Target, a Uma2 family endonuclease from Oscillospiraceae: MAAPISGSCERIEGERVCLDVPTTSHQLVLAELIRQLTNFLEGKPCRAIPAPFEVCLFEKNTVVQPDITVICDKSKLNERGCKGAPEMVVEIISPGSLRHDRLVKFNLYQRAGVRELWLVDLASSSIEVFLLKDGLLLLHEVYTSKDTAKVNSLEGCYIEVNKVFM

Starting antibody Fv: VH: QVQLKESGPGLVQPSQTLSLTCTVSGFDLKYFMMNWVRQATGRGLEWMGGVVGKKFTKYNSALKSRLTITRDTSKSQVFLKMHSLQSEDTATYYCARFDLFAIGFRIGLHAWGQGTTVTVSS VL: DIQMTQSPASLSASLGETVTIECRASEDIYGGLAWYQQKPGKSPQLLIYNADELETGVPSRFSGSGSGTQYSLKINSLQSEDVASYFCQHGLNYILTFGGGTKLELK

Predicted complex (target, then binder):
Amino acid sequence: MAAPISGSCERIEGERVCLDVPTTSHQLVLAELIRQLTNFLEGKPCRAIPAPFEVCLFEKNTVVQPDITVICDKSKLNERGCKGAPEMVVEIISPGSLRHDRLVKFNLYQRAGVRELWLVDLASSSIEVFLLKDGLLLLHEVYTSKDTAKVNSLEGCYIEVNKVFM
Amino acid sequence: QVQLKESGPGLVQPSQTLSLTCTVSGFDLKYFMMNWVRQATGRGLEWMGGVVGKKFTKYNSALKSRLTITRDTSKSQVFLKMHSLQSEDTATYYCARFDLFAIGFRIGLHAWGQGTTVTVSS
Amino acid sequence: DIQMTQSPASLSASLGETVTIECRASEDIYGGLAWYQQKPGKSPQLLIYNADELETGVPSRFSGSGSGTQYSLKINSLQSEDVASYFCQHGLNYILTFGGGTKLELK
């Protein structure tokens, strides 16, 4: 009999929320996205950091663990994670994380001032890109496996989406 | 003030192609998923499909082979084109807006047009 | 495709009664569900979004609940203007699927 497996935990406005262990599909998508981002960032000042990695959005009350955190302002980095809003966040959505990612964390990123949010939807094999405008994360584009997706926070960075969902 | 208005031919013959237009005002079309929903008299609601972004579309699998939904954000218009009409396609056709921003995802069609009735009859 | 099964198909109730309409999804939809009211000759109107959030302007006698595959719409203290058809709808994955509807009538 296999023991229960728990994933990482976050704190949302003081409340601990623990997530299930990611699926193989989730991890393959994460690995390919990180590969493409870090290849582009070779020799550049920004960092793309995969989970587990703590991002403190609002002092002690809200600490999240995005699937990928892109940080260009290195003053936000310390040995425990990121302090304040990173430039970009990627969340890879599986069935078990839909409400948390699409409802709870979306609002947190918007309030914190995250400028670019990617929601990578495993079920639909799509990437939804939201950009911050006047305090609101507004839909910019939805990409599928036929597309090359622009990373708006990284000048000249494009993601080959067909490779992400292979 | 958010408004959606459907327009189209009203009466169409079998085997012809239906073309409908939804004209919107009070919001910027490019930030929303726009959907077509139809309802035959005395029947339930049937989602047909929707469009968001420049090229992302989703369709009801039963209609996909003969349905195309497009949009022109500069004209604030959404289009439905459906081929090979049959009498079963007689319905009221609605344009509806799905919100993806602001206070998180709000799962629901928050704004609806009045609908336009299409009769498929020879 | 996720199927939405709505029950009952029709319902008769008296003024002041509490009624409940059920919606079942063929798989977990994680609260990604909406409820609509449609009066005869009118467009549908959103009542509840995200399973349990009341849309602006909707009377507080309406409420939604549920999780997983099972969801409910409750109407407390039925009013004559609540005579309508009611539909549930799933939509988190950009494929919107409606339930078959429930026609509510007064006794």
């Amino acid at each position: 009999m296999a023991a229960p497996i728990s994933g990482s935990c976050e704190r949302i406005e003081g409340e601990r929320v623990c997530l299930d262990v990611p699926t193989t599909s989730h991890q393959l998508v994460l690995a390919e996205l990180i590969r493409q981002l870090t290849n582009f960032l070779e020799g550049k000042p920004c960092r793309a950091i995969p989970a587990p990695f703590e991002v403190c959005l609002f002092e002690k009350n809200t600490v999240v663990q995005p699937d990928i955190t892109v940080i260009c302002d290195k003053s936000k980095l310390n040995e425990r994670g990121c302090k304040g809003a990173p430039e970009m966040v990627v969340e890879i959505i599986s069935p078990g994380s839909l409400r948390h990612d699409r409802l709870v964390k979306f609002n947190l990123y918007q309030r914190a001032g995250v400028r670019e949010l990617w929601l990578v939807d495993l079920a639909s094999s799509s990437i939804e890109v939201f950009l911050l405008k006047d305090g609101l994360l507004l839909l910019h584009e939805v990409y599928t496996s036929k597309d090359t997706a622009k990373v708006n926070s990284l000048e000249g960075c494009y993601i080959e989406v067909n490779k992400v969902f292979m | 003030q958010v408004q959606l208005k459907e327009s189209g031919p009203g009466l169409v013959q079998p085997s012809q192609t239906l073309s409908l237009t939804c004209t919107v005002s009070g919001f910027d079309l490019k930030y929303f998923m726009m959907n077509w929903v139809r309802q035959a008299t005395g029947r339930g609601l049937e989602w047909m499909g929707g469009v968001v972004g420049k090229k992302f579309t989703k369709y009801n699998s039963a209609l996909k082979s003969r349905l195309t939904i497009t949009r022109d954000t500069s004209k604030s218009q959404v289009f439905l084109k459906m081929h090979s009409l049959q009498s079963e396609d007689t319905a009221t056709y609605y344009c509806a807006r799905f919100d993806l921003f602001a206070i998180g995802f709000r799962i629901g069609l928050h704004a609806w047009g009045q609908g336009t009735t299409v009769t498929v009859s020879s | 495709d996720i199927q939405m099964t709505q029950s009952p198909a029709s319902l008769s109730a008296s003024l002041g009664e509490t009624v409940t309409i059920e919606c079942r999804a063929s798989e977990d939809i994680y609260g990604g569900l909406a409820w609509y009211q449609q009066k005869p000759g009118k467009s549908p109107q959103l009542l509840i979004y995200n399973a349990d959030e009341l849309e602006t302007g909707v009377p507080s006698r309406f409420s939604g609940s549920g999780s997983g595959t099972q969801y409910s719409l409750k109407i407390n203290s039925l009013q004559s203007e609540d005579v309508a058809s009611y539909f549930c709808q799933h939509g988190l994955n950009y494929i919107l699927t409606f339930g078959g509807g429930t026609k509510l009538e007064l006794k």

The site spans strands bearing Glu128 and Leu138 to Val142, helical residues including Arg99 and Phe106, and loops around Pro95 and Asp147. Binder residues carry H: (heavy) or L: (light), target residues have no prefix, and numbering is sequential along each chain. All structures and effects here are model predictions, untested by experiment.

## Variant 1

H:Gly53 grazes Glu141, and H:Phe56 rests on Val142 and Thr144. If I introduce H:G53Y + H:F56M, does binding go down?

Result: Yes, predicted binding drops sharply. No reliable pose emerges to show which change is responsible.

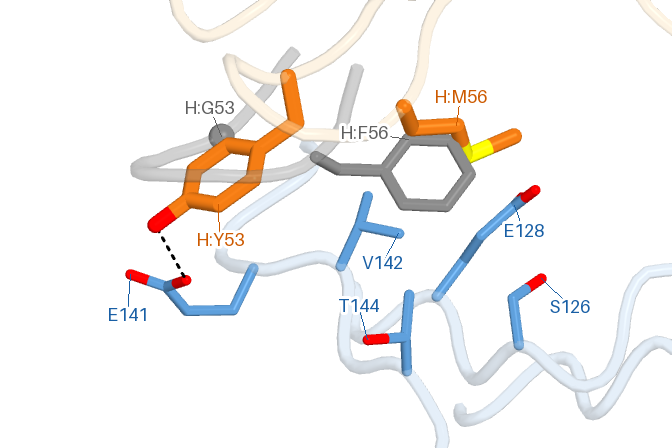
H:G53Y + H:F56M near Glu141, Val142 and Thr144, with old side chains gray, new ones orange and target residues blue. Dashes in these pictures mark polar contacts in a single prediction; the text follows the consensus of the predictions, so the two can differ.

## Variant 2

H:Phe105 lies against Arg102. Would H:F105Y be preferred over the parent sequence?

Result: Yes, it is predicted to bind better and becomes the parent sequence. The tyrosine keeps Arg102 and also reaches Leu103, which may explain the gain in this setting.

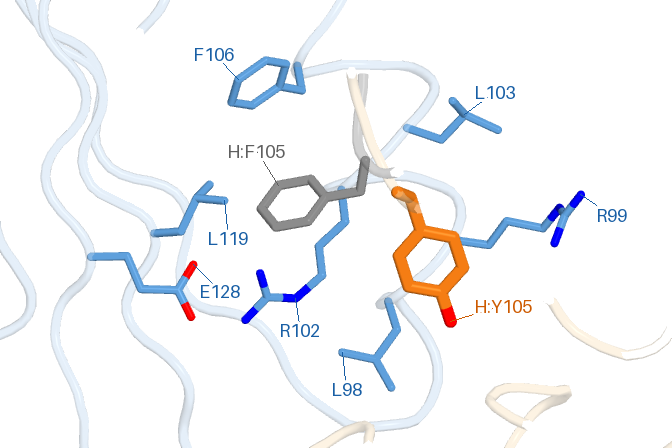
H:F105Y beside Arg102 and Leu103.

## Variant 3

H:Gly104 only brushes Arg102. What does H:G104S do to binding?

Result: It leaves predicted binding about the same and is not kept. The serine meets Phe106 while H:Phe101 loses its packing against Phe130, plausibly an even trade.

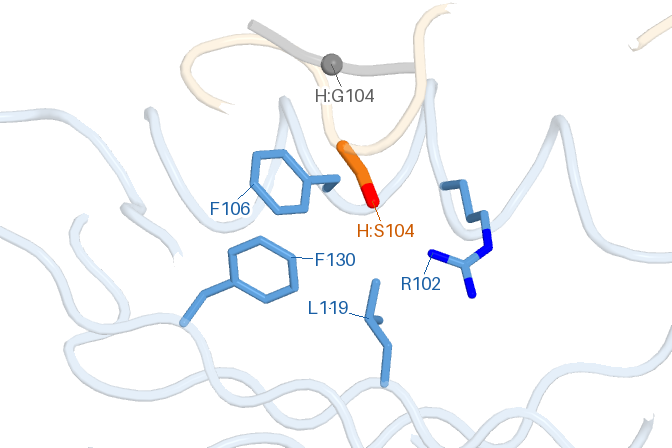
H:G104S with Arg102, Phe106 and Phe130.

## Variant 4

H:Gly53 skims Glu141, and L:Tyr30 leans on Pro95. If I introduce H:G53K + L:Y30R, does binding go down?

Result: Yes, modelled binding falls steeply. The lysine packs against His140 and Glu141 and hydrogen-bonds to the His140 backbone, but the pose shifts and H:Lys54 loses its hold on Glu141. The arginine merely grazes the Pro95 loop. These losses probably outweigh the new contacts.

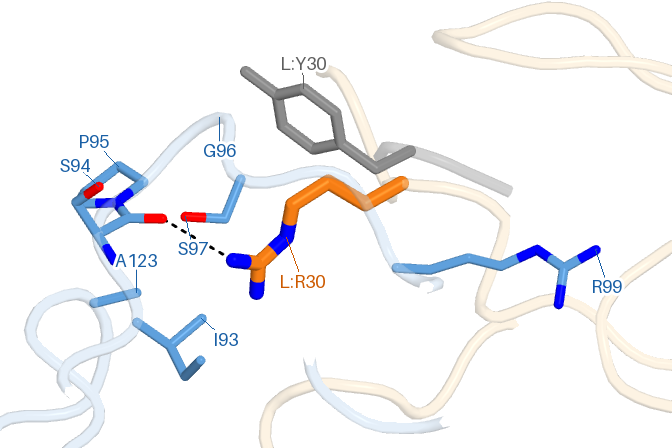
L:Y30R beside Pro95, Gly96 and Arg99.

## Variant 5

H:Phe56 covers Val142 and Thr144, and L:Tyr30 covers Pro95. Would H:F56G + L:Y30L be preferred over the parent sequence?

Result: No, the parent sequence is predicted to bind far better. The variant cannot be placed with confidence, perhaps because two aromatic supports disappear together.

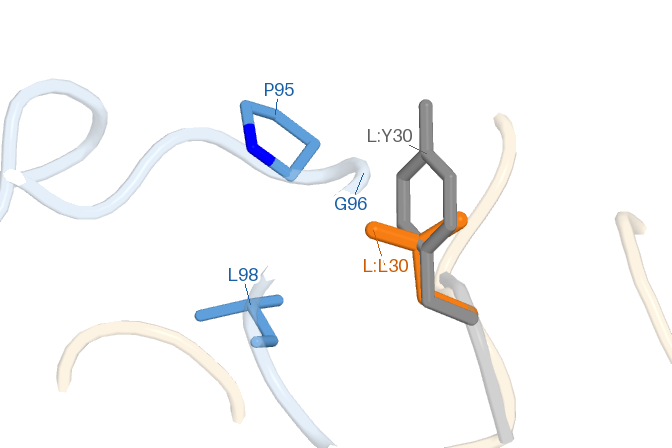
L:Y30L near Pro95, Gly96 and Leu98, with the variant overlaid on the earlier design's pose.

## Variant 6

H:Lys30 scarcely reaches Leu139, and H:Lys58 makes no lasting target contact. What does H:K30V + H:K58N do to binding?

Result: It impairs predicted binding. Neither position alters its contacts, while L:Asn93 gains packing against Ser124 and L:Tyr94 against Val142. The contacts do not explain the decline.

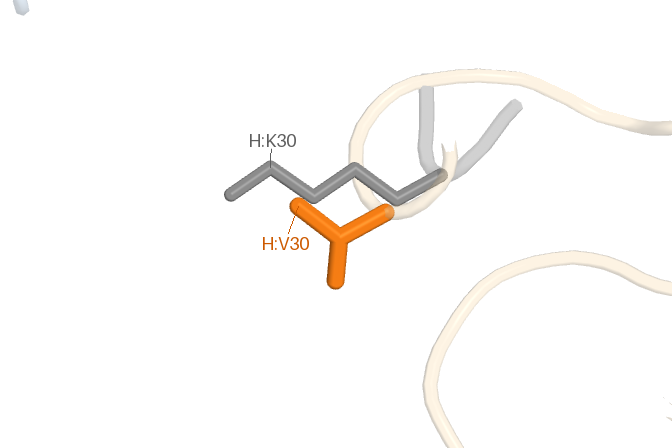
H:K30V, with no target residue near enough to draw.

## Variant 7

H:Val52 sits against Val142, and H:Phe101 against Glu128, Phe130 and Leu139. If I introduce H:V52A + H:F101G, does binding go down?

Result: No, predicted binding goes up, and both changes are kept. The smaller residues touch the target only lightly, and packing is lost between H:Lys54 and Glu141 and between H:Tyr105 and Leu103. However, H:Leu100 now meets Leu139. Removing bulk may let the loop settle onto this hydrophobic spot, though neither change is tested alone.

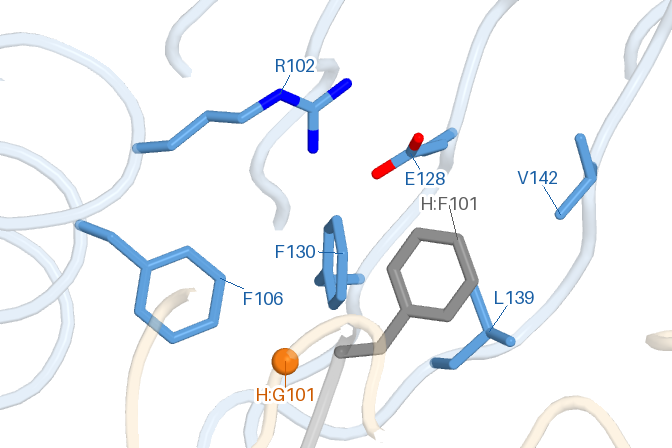
H:F101G with Glu128, Phe130 and Leu139.

## Variant 8

H:Tyr105 rests on Arg102, while L:Leu96 has no stable target partner. Would H:Y105F + L:L96A be preferred over the parent sequence?

Result: Yes, it binds better in the model and is carried forward. The restored phenylalanine contacts Leu98 and Arg102, and L:Tyr94 gains packing and a hydrogen bond with Ser126. L:Ala96 stays off the target but might help reposition its loop. The two contributions cannot be separated.

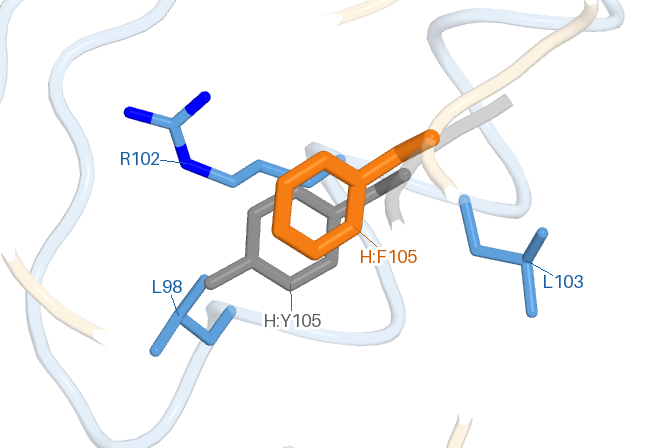
H:Y105F beside Leu98, Arg102 and Leu103.

## Variant 9

H:Phe105 contacts Leu98 and Arg102, whereas H:Phe98 and L:Ile95 lack persistent target contacts. What does H:F98L + H:F105H + L:I95V do to binding?

Result: It enhances predicted binding, and all three changes join the parent sequence. None of the new residues engages the target consistently, but H:Lys55 regains the salt bridge to Asp147 seen in the starting design. The benefit is probably indirect, and packing by H:105 appears dispensable.

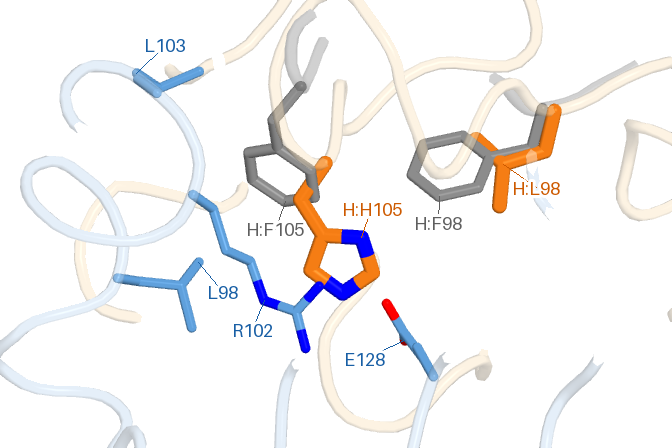
H:F98L + H:F105H with Leu98, Arg102 and Glu128.

## Variant 10

H:Gly53 brushes His140 and Glu141, H:Phe56 lies on Val142 and Thr144, and H:Gly104 grazes Leu103. If I introduce H:G53D + H:F56M + H:G104H, does binding go down?

Result: Yes, predicted binding drops greatly, with no dependable pose. An acid near Glu141, the missing ring or reduced loop flexibility could each contribute.

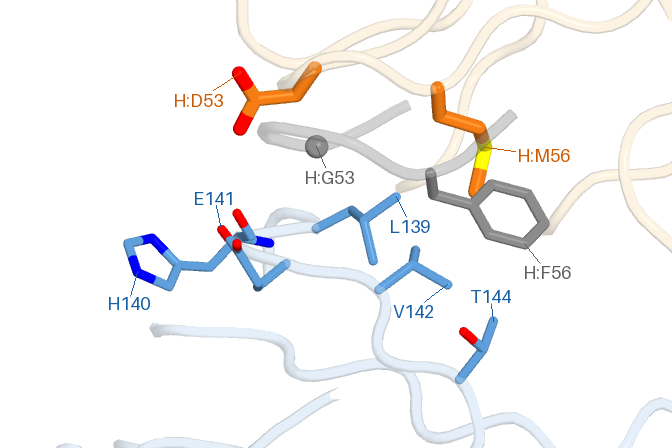
H:G53D + H:F56M near Glu141, Val142 and Thr144.

## Variant 11

H:Tyr31 rests on Leu138, H:Lys54 makes a backbone hydrogen bond to Glu141, and L:Tyr30 covers Pro95 and Gly96. Would H:Y31F + H:K54Q + L:Y30L be preferred over the parent sequence?

Result: No, the parent sequence is expected to bind better. Both heavy-chain contacts survive. The leucine keeps Pro95 and adds a backbone hydrogen bond to Arg99, but loses Gly96, and H:Lys30 approaches the likewise positive Lys133. These costs may outweigh new light-chain packing against Arg99 and Val142.

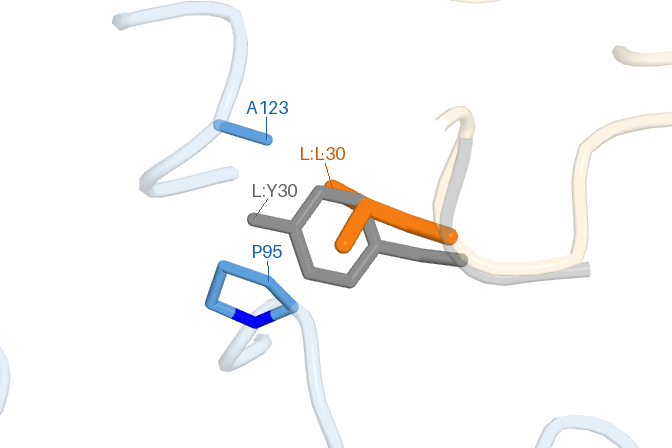
L:Y30L near Pro95 and Ala123, with the old binder overlaid on the new pose.

## Variant 12

H:Lys54 has its backbone bond to Glu141, and H:Gly101 skims Phe106 and Phe130. What does H:K54Y + H:G101Y do to binding?

Result: It severely impairs predicted binding. The backbone bond persists, and H:Tyr101 touches no more firmly than glycine. The pose shifts, and L:Asn93 trades its hydrogen bond to Ser124 for packing. The added bulk plausibly displaces the antibody.

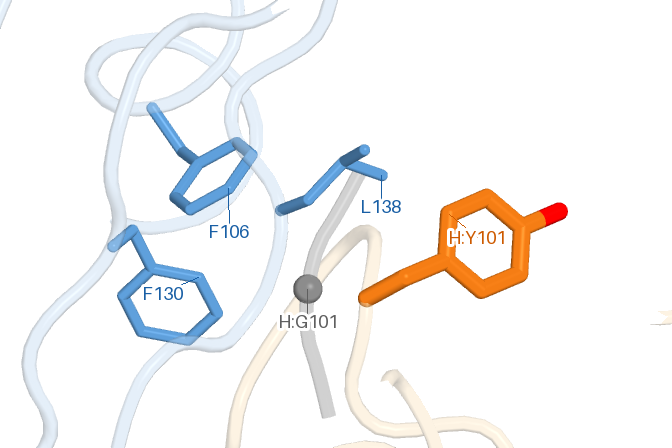
H:G101Y with Phe106, Phe130 and Leu138.

## Variant 13

H:Tyr31 contacts Leu138, and H:Phe56 contacts Val142 and Thr144. L:Tyr94 lies across Ser124, Ser126 and Glu128, hydrogen-bonding to the latter two. If I introduce H:Y31M + H:F56L + L:Y94N, does binding go down?

Result: Yes, computed binding falls sharply, and the pose is uncertain. The replacements probably cannot match the reach and broad faces of three aromatic rings.

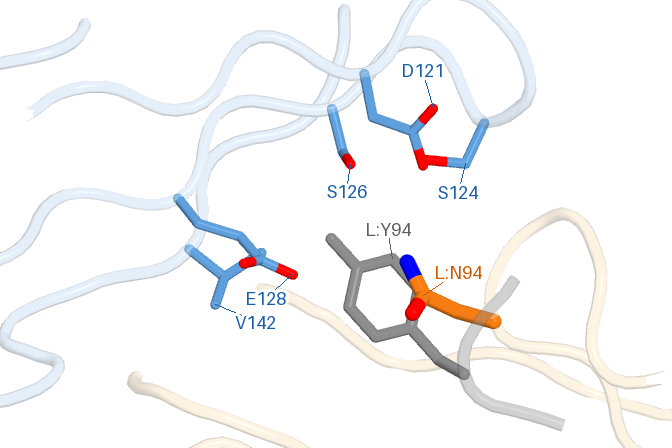
L:Y94N beside Ser124, Ser126 and Glu128.

## Variant 14

H:Gly53 lightly touches His140 and Glu141, as H:Ala102 does Phe106. Would H:G53P + H:A102R be preferred over the parent sequence?

Result: No, the parent sequence is predicted to bind better. The proline meets Leu139 and forms a backbone-to-backbone hydrogen bond with Val142, and H:Tyr31 bonds to Lys133. But the arginine finds no stable partner, and H:Lys54 loses its bond to Glu141, possibly the larger cost.

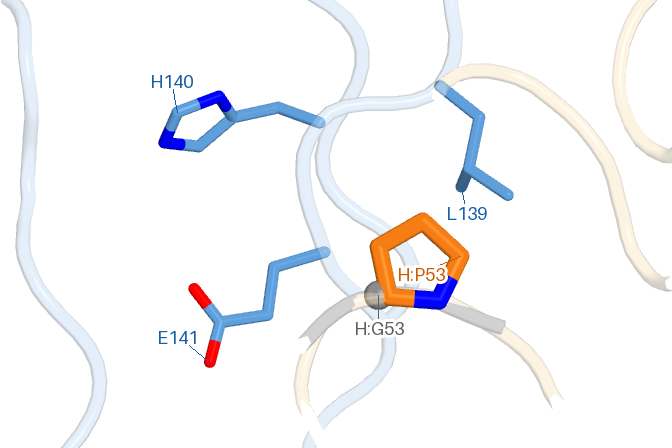
H:G53P beside Leu139, His140 and Glu141.

## What the target wants

Variant 9 is best overall and is predicted to bind far better than the start. It carries H:V52A + H:F98L + H:F101G + H:F105H + L:I95V + L:L96A.

Final sequence: VH: QVQLKESGPGLVQPSQTLSLTCTVSGFDLKYFMMNWVRQATGRGLEWMGGVAGKKFTKYNSALKSRLTITRDTSKSQVFLKMHSLQSEDTATYYCARLDLGAIGHRIGLHAWGQGTTVTVSS VL: DIQMTQSPASLSASLGETVTIECRASEDIYGGLAWYQQKPGKSPQLLIYNADELETGVPSRFSGSGSGTQYSLKINSLQSEDVASYFCQHGLNYVATFGGGTKLELK

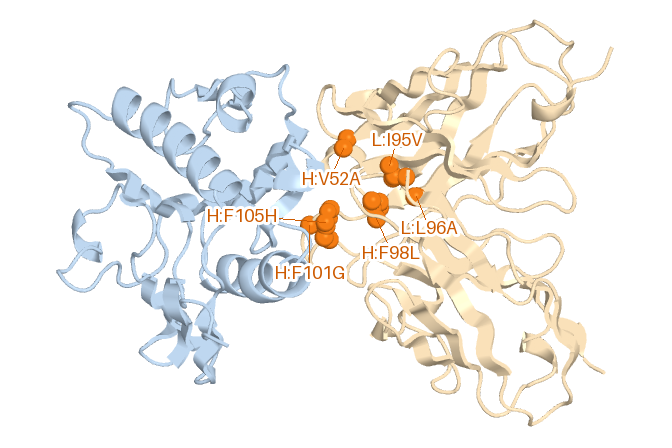
The final complex, target pale blue and binder pale orange, with side chains that differ from the start as orange spheres.

The predictions favor aromatic rings spread across the site: H:Phe56 on Val142 and Thr144, H:Tyr31 on Leu138, L:Tyr30 on Pro95 and Gly96, and L:Tyr94 hydrogen-bonded to Ser126 and Glu128. Aliphatic H:Leu100 covers Leu139. Salt bridges pair H:Lys55 with Asp147 and L:Asp52 with Arg99. L:Asn93 hydrogen-bonds to Ser124, and backbone bonds link H:Lys54 to Glu141 and L:Asn50 to Arg99.

They also favor small residues at H:52, H:53 and H:101. They disfavor replacing H:Gly53, removing the rings of H:Phe56 or L:Tyr30, and restoring bulk at H:101, although each of these lessons rests on changes made in combination.